Shaping a minibinder against a DUF3347 domain

The starting design is a 66-residue minibinder of three helices, set against a DUF3347 domain-containing protein from Myxococcia. Every structure and outcome here is a computed prediction, untested by experiment.

Target sequence: MKPILESYLRIANSLATDSLDGVRQKAGAIAKQAAALDSGSVSGEHAAHYKNVPTNLKKAAQALSKANTLDDAREAFKKLSMPMAMWVTMSKPKDMDVLYCAMAKASWVQKHGNVRNPYYGPKMLDCGEVVGGENHAAHKH

Starting binder sequence: DDEEVDRLFSRLEEIVDEIIESGDKKLQKEFAEILFDKMENEEDVAKANTYLVFYRILDQYIKENQ

The predicted pose of the binder on its target:
Amino acid sequence: MKPILESYLRIANSLATDSLDGVRQKAGAIAKQAAALDSGSVSGEHAAHYKNVPTNLKKAAQALSKANTLDDAREAFKKLSMPMAMWVTMSKPKDMDVLYCAMAKASWVQKHGNVRNPYYGPKMLDCGEVVGGENHAAHKH
Amino acid sequence: DDEEVDRLFSRLEEIVDEIIESGDKKLQKEFAEILFDKMENEEDVAKANTYLVFYRILDQYIKENQ
Repeated sequence: MKPILESYLRIANSLATDSLDGVRQKAGAIAKQAAALDSGSVSGEHAAHYKNVPTNLKKAAQALSKANTLDDAREAFKKLSMPMAMWVTMSKPKDMDVLYCAMAKASWVQKHGNVRNPYYGPKMLDCGEVVGGENHAAHKH
Repeated sequence: DDEEVDRLFSRLEEIVDEIIESGDKKLQKEFAEILFDKMENEEDVAKANTYLVFYRILDQYIKENQ
């Protein structure tokens, strides 16, 4: 999962800057790496719920690898972000947040820090809230 | 269907708040399972994301309070 996360974060950063640079190539890498995963790469509480993560990553990454426009890439990235967010929810890698943008009605994963919205890029780069985080959950109510 | 997604978001927010305030740990775990199942079976990406959001919120609460 770590090589998949690394490629995912690079794609997210490209989209956050209105760029397709490297997006299709890194999506192709994710699809290949996801196809090589077993269920053993997903562990922790509710591991049975995450059995579909490799399949869902592969399908969404294949679609993203074929995207020719920012709009198409961003739509495919919404679908790729769902299994990534589930993996982060279960495995809790250090310094990763799951964010949600109400305007995009979509989530994504990024490193903890300034919000970098991959769906709007510079137009609304800071559109997003951390969801399910340790400190943010305590302040949400 | 943005209005439909917004209504779902508001309804789930209310339900999850009530379930948390109830203190019923069994109900909290059962509803987290319902949210997960709905997320997995939802074809509309925006609705699936709404279920994901509240699954993460409730799952985090359960783990912090067990």

The binder's first helix meets the target's Lys105 and Tyr100, and its second lies against the target's His49, Met82 and Met86. Its third runs from the target's Lys79 toward Gly132, hydrogen-bonding to Ser107, Thr89 and Val131 along the way. Each candidate carries several binder changes and is compared with the template, the best design so far.

Would Val53→Thr/Tyr55→Arg/Arg56→Lys leave binding unaffected? No, predicted binding drops sharply, and no reliable pose emerges. In the template, these binder residues cover the target's Tyr100, Val131, Met86 and Thr89. Polar threonine and charged arginine probably suit that largely nonpolar surface poorly, and lysine cannot reproduce arginine's spread of hydrogen bonds.

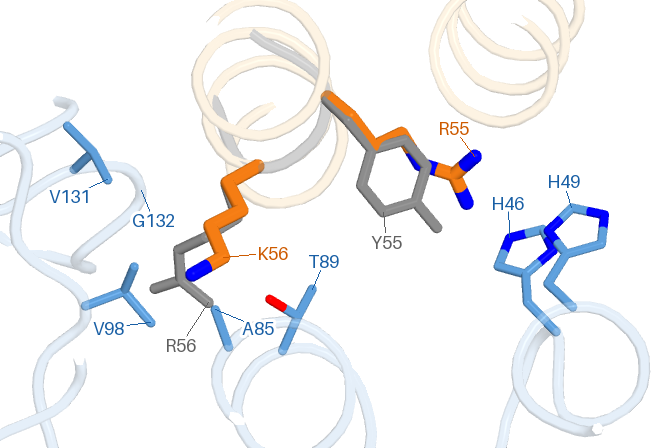
Arg56→Lys and Tyr55→Arg laid onto the template's pose near the target's Thr89, Val98 and Val131, with old side chains gray, new ones orange and target residues blue. Throughout, dashed lines are the polar contacts of just the one model drawn; a bond that most other predictions lack is treated as absent in the text.

If we introduce Glu33→Arg/Glu40→Leu/Ile57→Tyr, should the binder improve? No, expect no meaningful change. The two glutamates' hydrogen bonds to the target's His49 and Asn52 disappear. The binder's Leu40 takes up the target's Met86 as three other residues release it, and its Tyr57 reaches the target's Lys140. Gains and losses may simply balance.

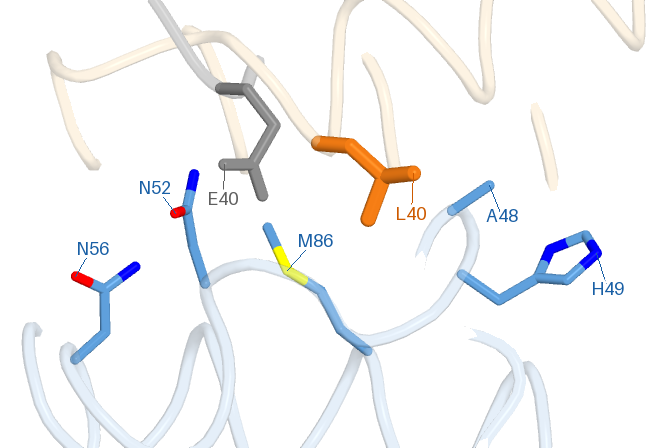
Glu40→Leu near the target's His49, Asn52 and Met86.

What does Phe9→Tyr/Glu64→Thr do to affinity? It leaves predicted affinity about the same. Tyrosine keeps an aromatic ring against the target's Tyr100, and binder position 64 has no lasting contact either way.

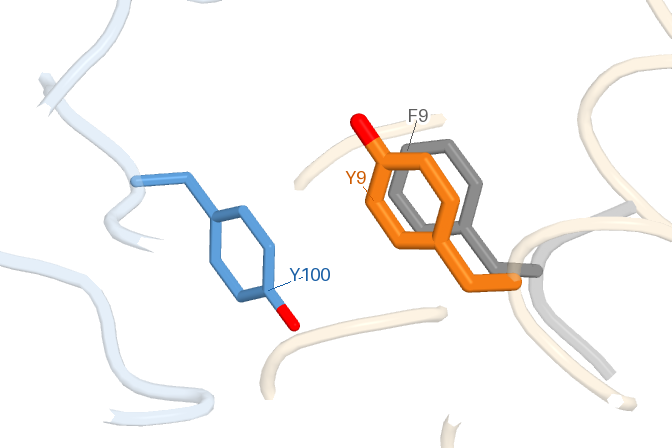
Phe9→Tyr beside the target's Tyr100.

Is binding indifferent to Met39→Arg/Glu40→Asp/Val45→Pro? No, it is predicted to fall steeply, with no dependable pose. The binder's Met39 lies on the target's Met82 and Met86, an unpromising place for a charge. Aspartate may be too short to reach the target's Asn52, and proline could disturb the helix where valine meets the target's Lys79.

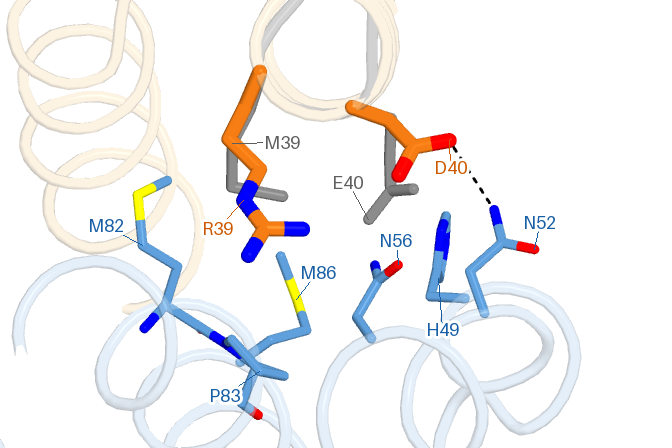
Met39→Arg and Glu40→Asp near the target's Asn52, Met82 and Met86.

Should we expect improvement from Glu33→Ile/Glu40→Gln/Leu52→Thr? No, expect a large decline, without a trustworthy pose. Both binder glutamates have already been replaced at no net cost, so suspicion falls on its Leu52. Smaller, more polar threonine may cover the target's Met82, Ala85 and Met86 poorly.

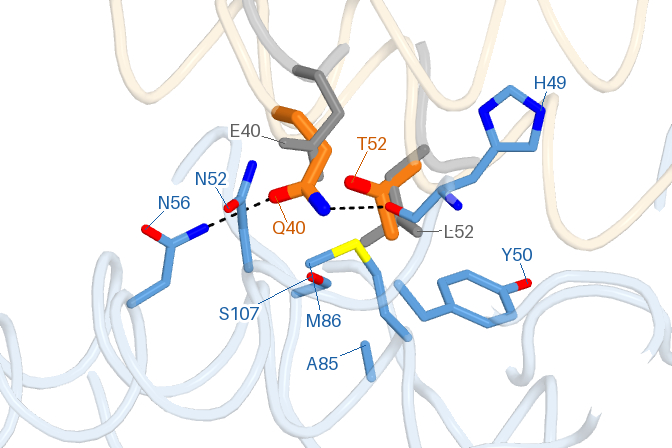
Glu40→Gln and Leu52→Thr near the target's Asn52, Ala85 and Met86.

How does Glu33→Asp/Ala48→Leu/Leu52→Glu affect affinity? It lowers predicted affinity greatly, and the binder finds no convincing position. Glutamate would bring a charge to that same nonpolar patch, while leucine could crowd the target's Met82 where alanine fits. Aspartate also shortens the side chain that bonds to the target's His49.

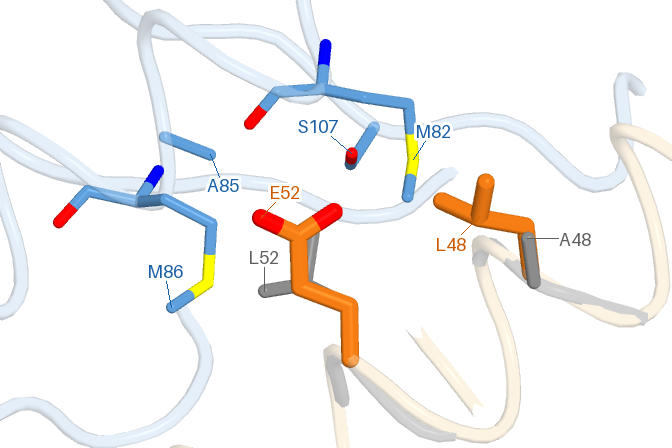
Leu52→Glu and Ala48→Leu laid onto the template's pose by the target's Met82, Ala85 and Met86.

Is it true that Glu40→Ala/Lys63→Glu leaves binding unaffected? No, predicted binding rises. The binder's Lys63 sits near the target's Lys92, and glutamate turns that like-charge pairing into a salt bridge. Alanine gives up the bond to the target's Asn52 and rests on its His49. The pose shifts, moving the binder's Phe36 from the target's Met86 to Met90. Charge relief is a plausible cause, though neither change is tested alone. This candidate becomes the template.

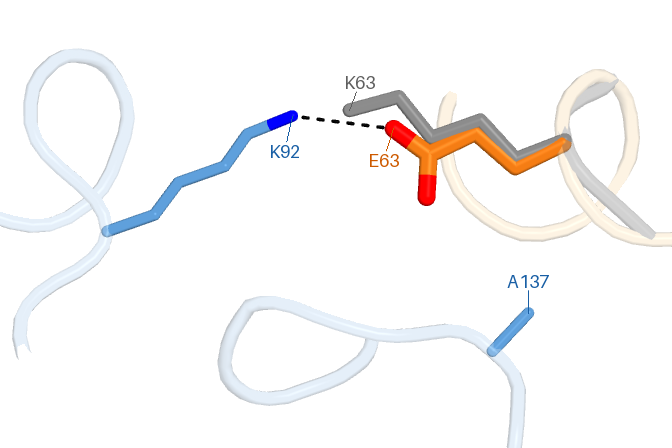
Lys63→Glu near the target's Lys92, with the old binder laid onto the new pose.

Would Asp2→Glu/Arg56→Asp/Gln60→Ile improve the binder? No, a severe decline is expected, and the pose is unresolved. The binder's Arg56 stretches over the target's Val98 and Val131, bonding to Thr89 and the Val131 backbone. Short, acidic aspartate can hardly do likewise, which seems more disruptive than the changes beside the target's Lys105 and Gly132.

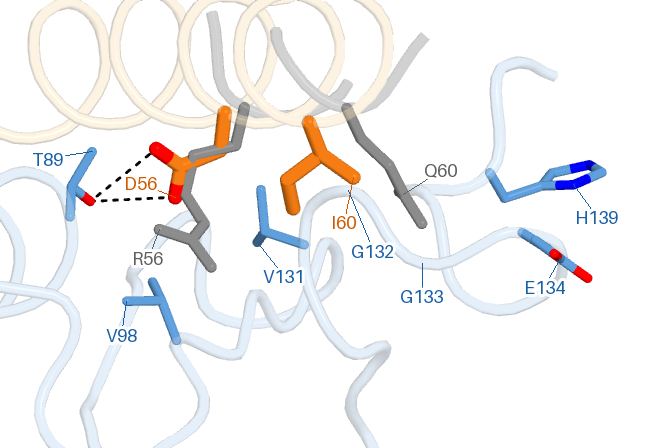
Arg56→Asp and Gln60→Ile near the target's Thr89, Val131 and Gly132.

What happens to affinity with Asp37→His/Ala40→Gln/Arg56→Tyr? The prediction hardly moves. The binder's His37 and Gln40 offer little contact. Its Tyr56 lacks arginine's hydrogen bonds but covers the target's Thr89, Val98 and Val131, and in a shifted pose its Glu33 bonds to the target's His49 again. Broad coverage at position 56 may matter more than positive charge.

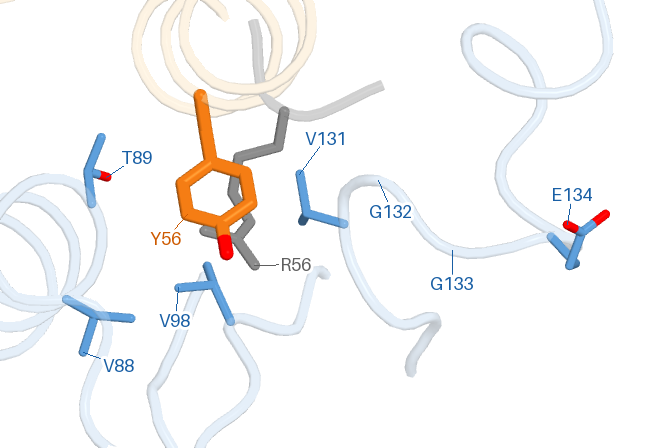
Arg56→Tyr near the target's Thr89, Val98 and Val131.

Does Leu52→Tyr/Arg56→Lys/Glu63→Ile leave binding as it is? No, modelled binding drops heavily. The binder's Tyr52 leaves the target's Met82 for Thr89, Val98 and Val131, the site arginine occupies in the template. Lysine retains only the contact with the target's Val131, and isoleucine loses the salt bridge to its Lys92. The new ring apparently cannot offset these losses.

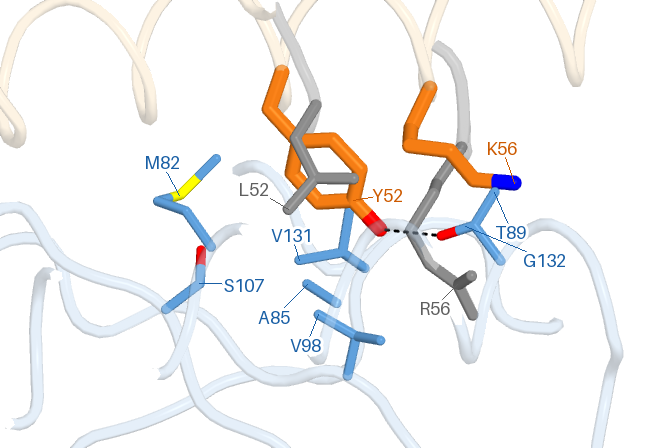
Leu52→Tyr and Arg56→Lys near the target's Met82, Thr89 and Val131.

If we make Ala46→Gly/Asn49→Ser/Gln60→Lys, should we expect a better binder? Yes, improvement is expected. Serine keeps asparagine's hydrogen bonds to the side chain and backbone of the target's Ser107. Glycine still only grazes the target's Lys105, and lysine stays on its Gly132. Smaller side chains may let the helix settle, as the binder's Val45 now reaches the target's Lys78, but the contacts offer no clear explanation. All three changes enter the template.

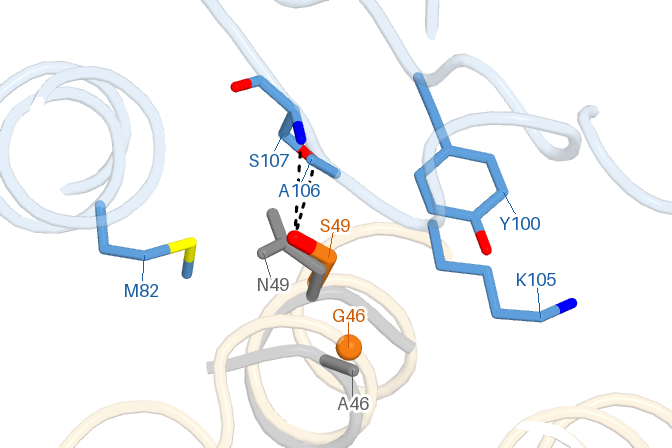
Asn49→Ser and Ala46→Gly near the target's Lys105, Ala106 and Ser107.

What does Ser49→Arg/Leu52→Phe/Arg56→Glu do to affinity? It lowers predicted affinity markedly. The binder adopts a different pose, with its Arg49 at the target's Thr89, Val98 and Met96, its Phe52 by the target's Tyr100, and its Glu56 at the target's Met82 and Ser107. Arginine is probably too large for serine's site, and glutamate a poor substitute at position 56.

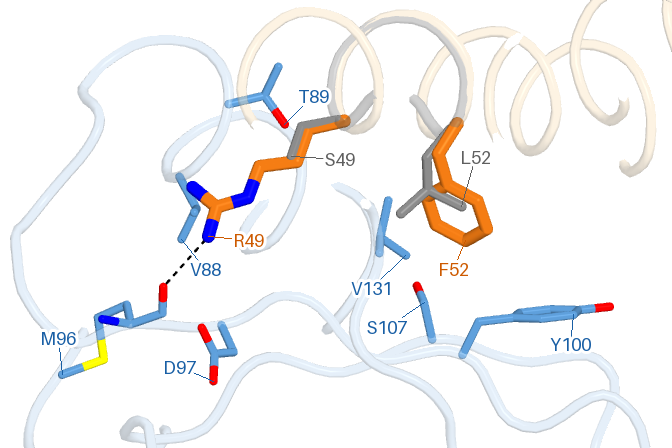
Ser49→Arg and Leu52→Phe near the target's Thr89, Met96 and Tyr100, with the old binder laid onto the new pose.

Is binding unaffected by Asp6→Gln/Val53→Ile/Tyr55→Phe? No, it is computed to weaken greatly. Glutamine forfeits the salt bridge to the target's Lys105, while phenylalanine keeps the target's Thr89 and adds Met90. Isoleucine keeps valine's partners, but its extra bulk may prop the surfaces apart, since the binder's Phe9, Ser49 and Lys60 lose contact with the target's Tyr100, Ala106 and Gly132, respectively.

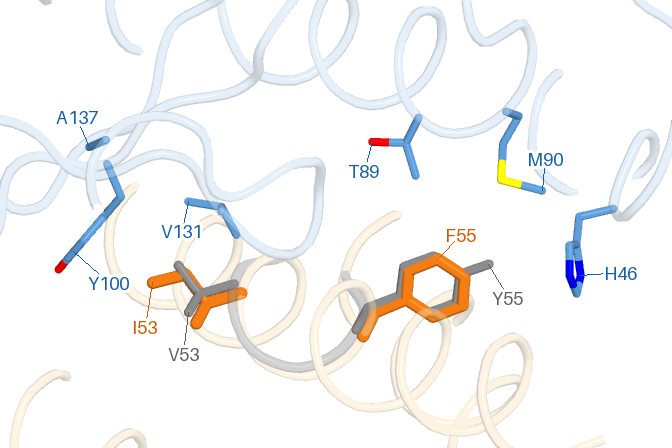
Val53→Ile and Tyr55→Phe near the target's Thr89, Met90, Tyr100 and Val131.

Should Asp2→Lys/Met39→Tyr/Glu64→Asp improve the binder? Yes, a gain is expected. The binder's Met39 by now only brushes the target's Met82 and Met86, whereas tyrosine lies against both and hydrogen-bonds to their backbone. That is the likeliest source of the gain, since position 2 stays on the target's Lys105 and position 64 makes no lasting contact. The binder's Ala48 and Leu52 leave the target's Met82, and the salt bridge to its Lys92 lapses. This is the new template.

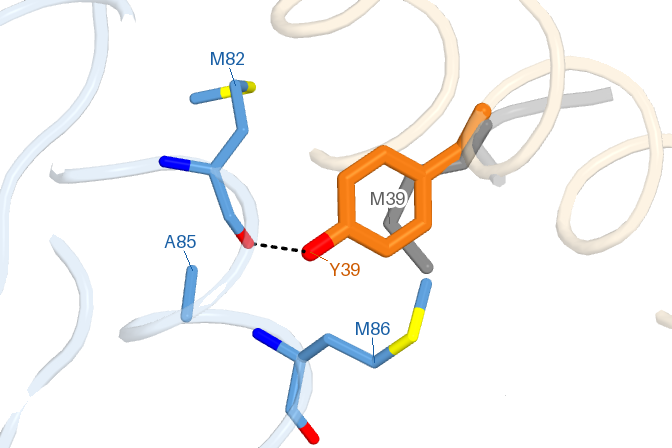
Met39→Tyr beside the target's Met82, Ala85 and Met86.

How does affinity respond to Phe9→Leu/Tyr39→Lys/Val45→Tyr? Predicted affinity falls a long way, and no credible pose remains. The binder loses its ring against the target's Tyr100 and again puts a charge by the target's two methionines. Tyrosine may also be too bulky where valine fits against the target's Lys78 and Met82.

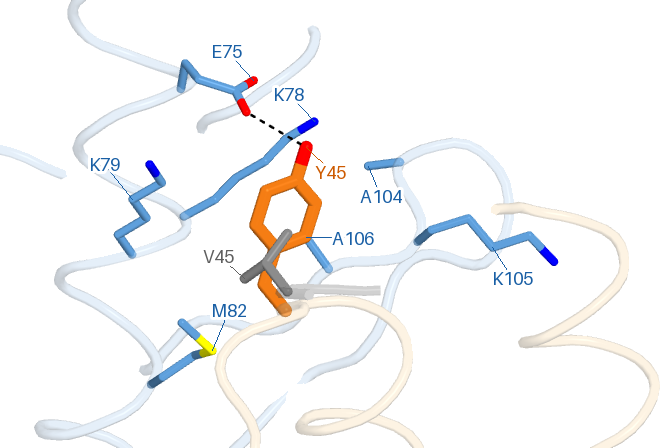
Val45→Tyr near the target's Lys78, Lys79 and Met82.

Would Lys2→Leu/Gly46→Asp/Ala48→Ser leave binding unaffected? Yes, it is predicted to be essentially unaffected. Leucine stays on the target's Lys105, and serine, like alanine, scarcely meets its Met82. Aspartate gains a salt bridge to the target's Lys78, while the binder's Phe36 loses the target's Met90. An added charge pair need not bring a net benefit.

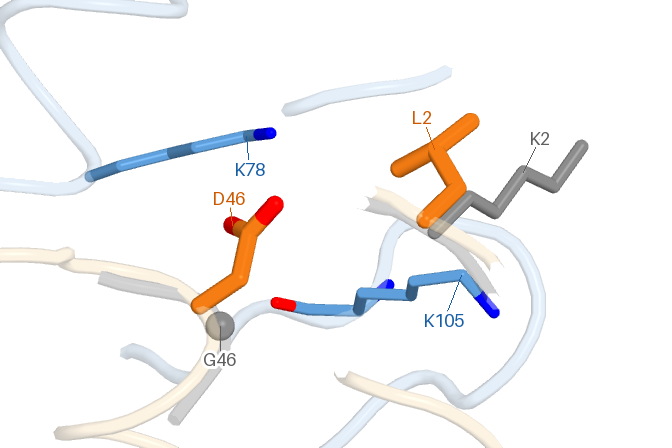
Gly46→Asp and Lys2→Leu near the target's Lys78 and Lys105.

Can we expect improvement from Val53→Ile/Arg56→Ala/Ile57→Val? No, expect a decline. Alanine still touches the target's Val131 but loses its Val98 and arginine's hydrogen bonds, and valine loosens the contact with the target's His136. The binder's Phe9, Ser49 and Lys60 lose the same contacts as in the earlier Ile53 candidate, reinforcing the suspicion that isoleucine is too large.

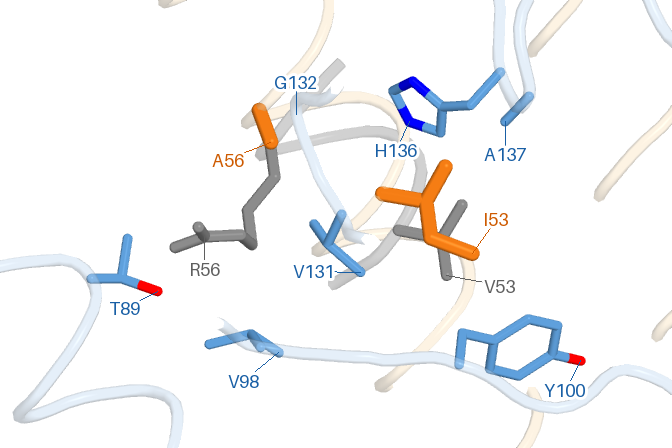
Arg56→Ala and Val53→Ile near the target's Thr89, Tyr100 and Val131.

The best design overall carries Asp2→Lys/Met39→Tyr/Glu40→Ala/Ala46→Gly/Asn49→Ser/Gln60→Lys/Lys63→Glu/Glu64→Asp. It is predicted to bind far better than the start, with a confidently modelled interface.

Final binder sequence: DKEEVDRLFSRLEEIVDEIIESGDKKLQKEFAEILFDKYANEEDVGKASTYLVFYRILDKYIEDNQ

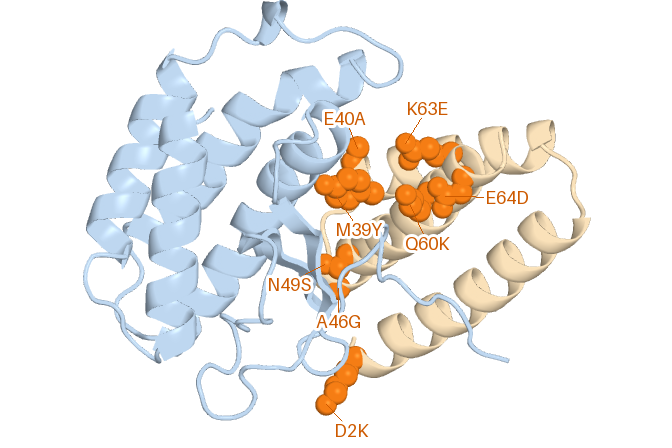
The final complex, with the target pale blue, the binder pale orange and side chains that differ from the start as orange spheres.

What does this target want? Because changes come in groups, these preferences are inferences. The predictions favor aromatic cover on the target's methionines, with binder Phe36 on Met86 and Met90, and binder Tyr39 on Met82 and Met86, where it also bonds to the backbone. They favor a small hydrogen-bonding residue at binder position 49 for the target's Ser107, and arginine at 56 across the target's Thr89, Val98 and Val131, with tyrosine tolerated.

On the binder, they also favor keeping a ring at 9 and valine at 53 against the target's Tyr100, aspartate at 6 for its Lys105, and valine at 45 by its Lys78 and Met82. Binder Leu52 is worth retaining despite its faded contacts, since every candidate replacing it fares far worse. Glutamate at binder position 63 avoids a like charge near the target's Lys92, although the salt bridge does not persist. Binder positions 2 and 64 appear permissive. The predictions argue against positive charge at binder position 39, bulk at 45, 49 or 53, and acidic, very small or lysine side chains at 56.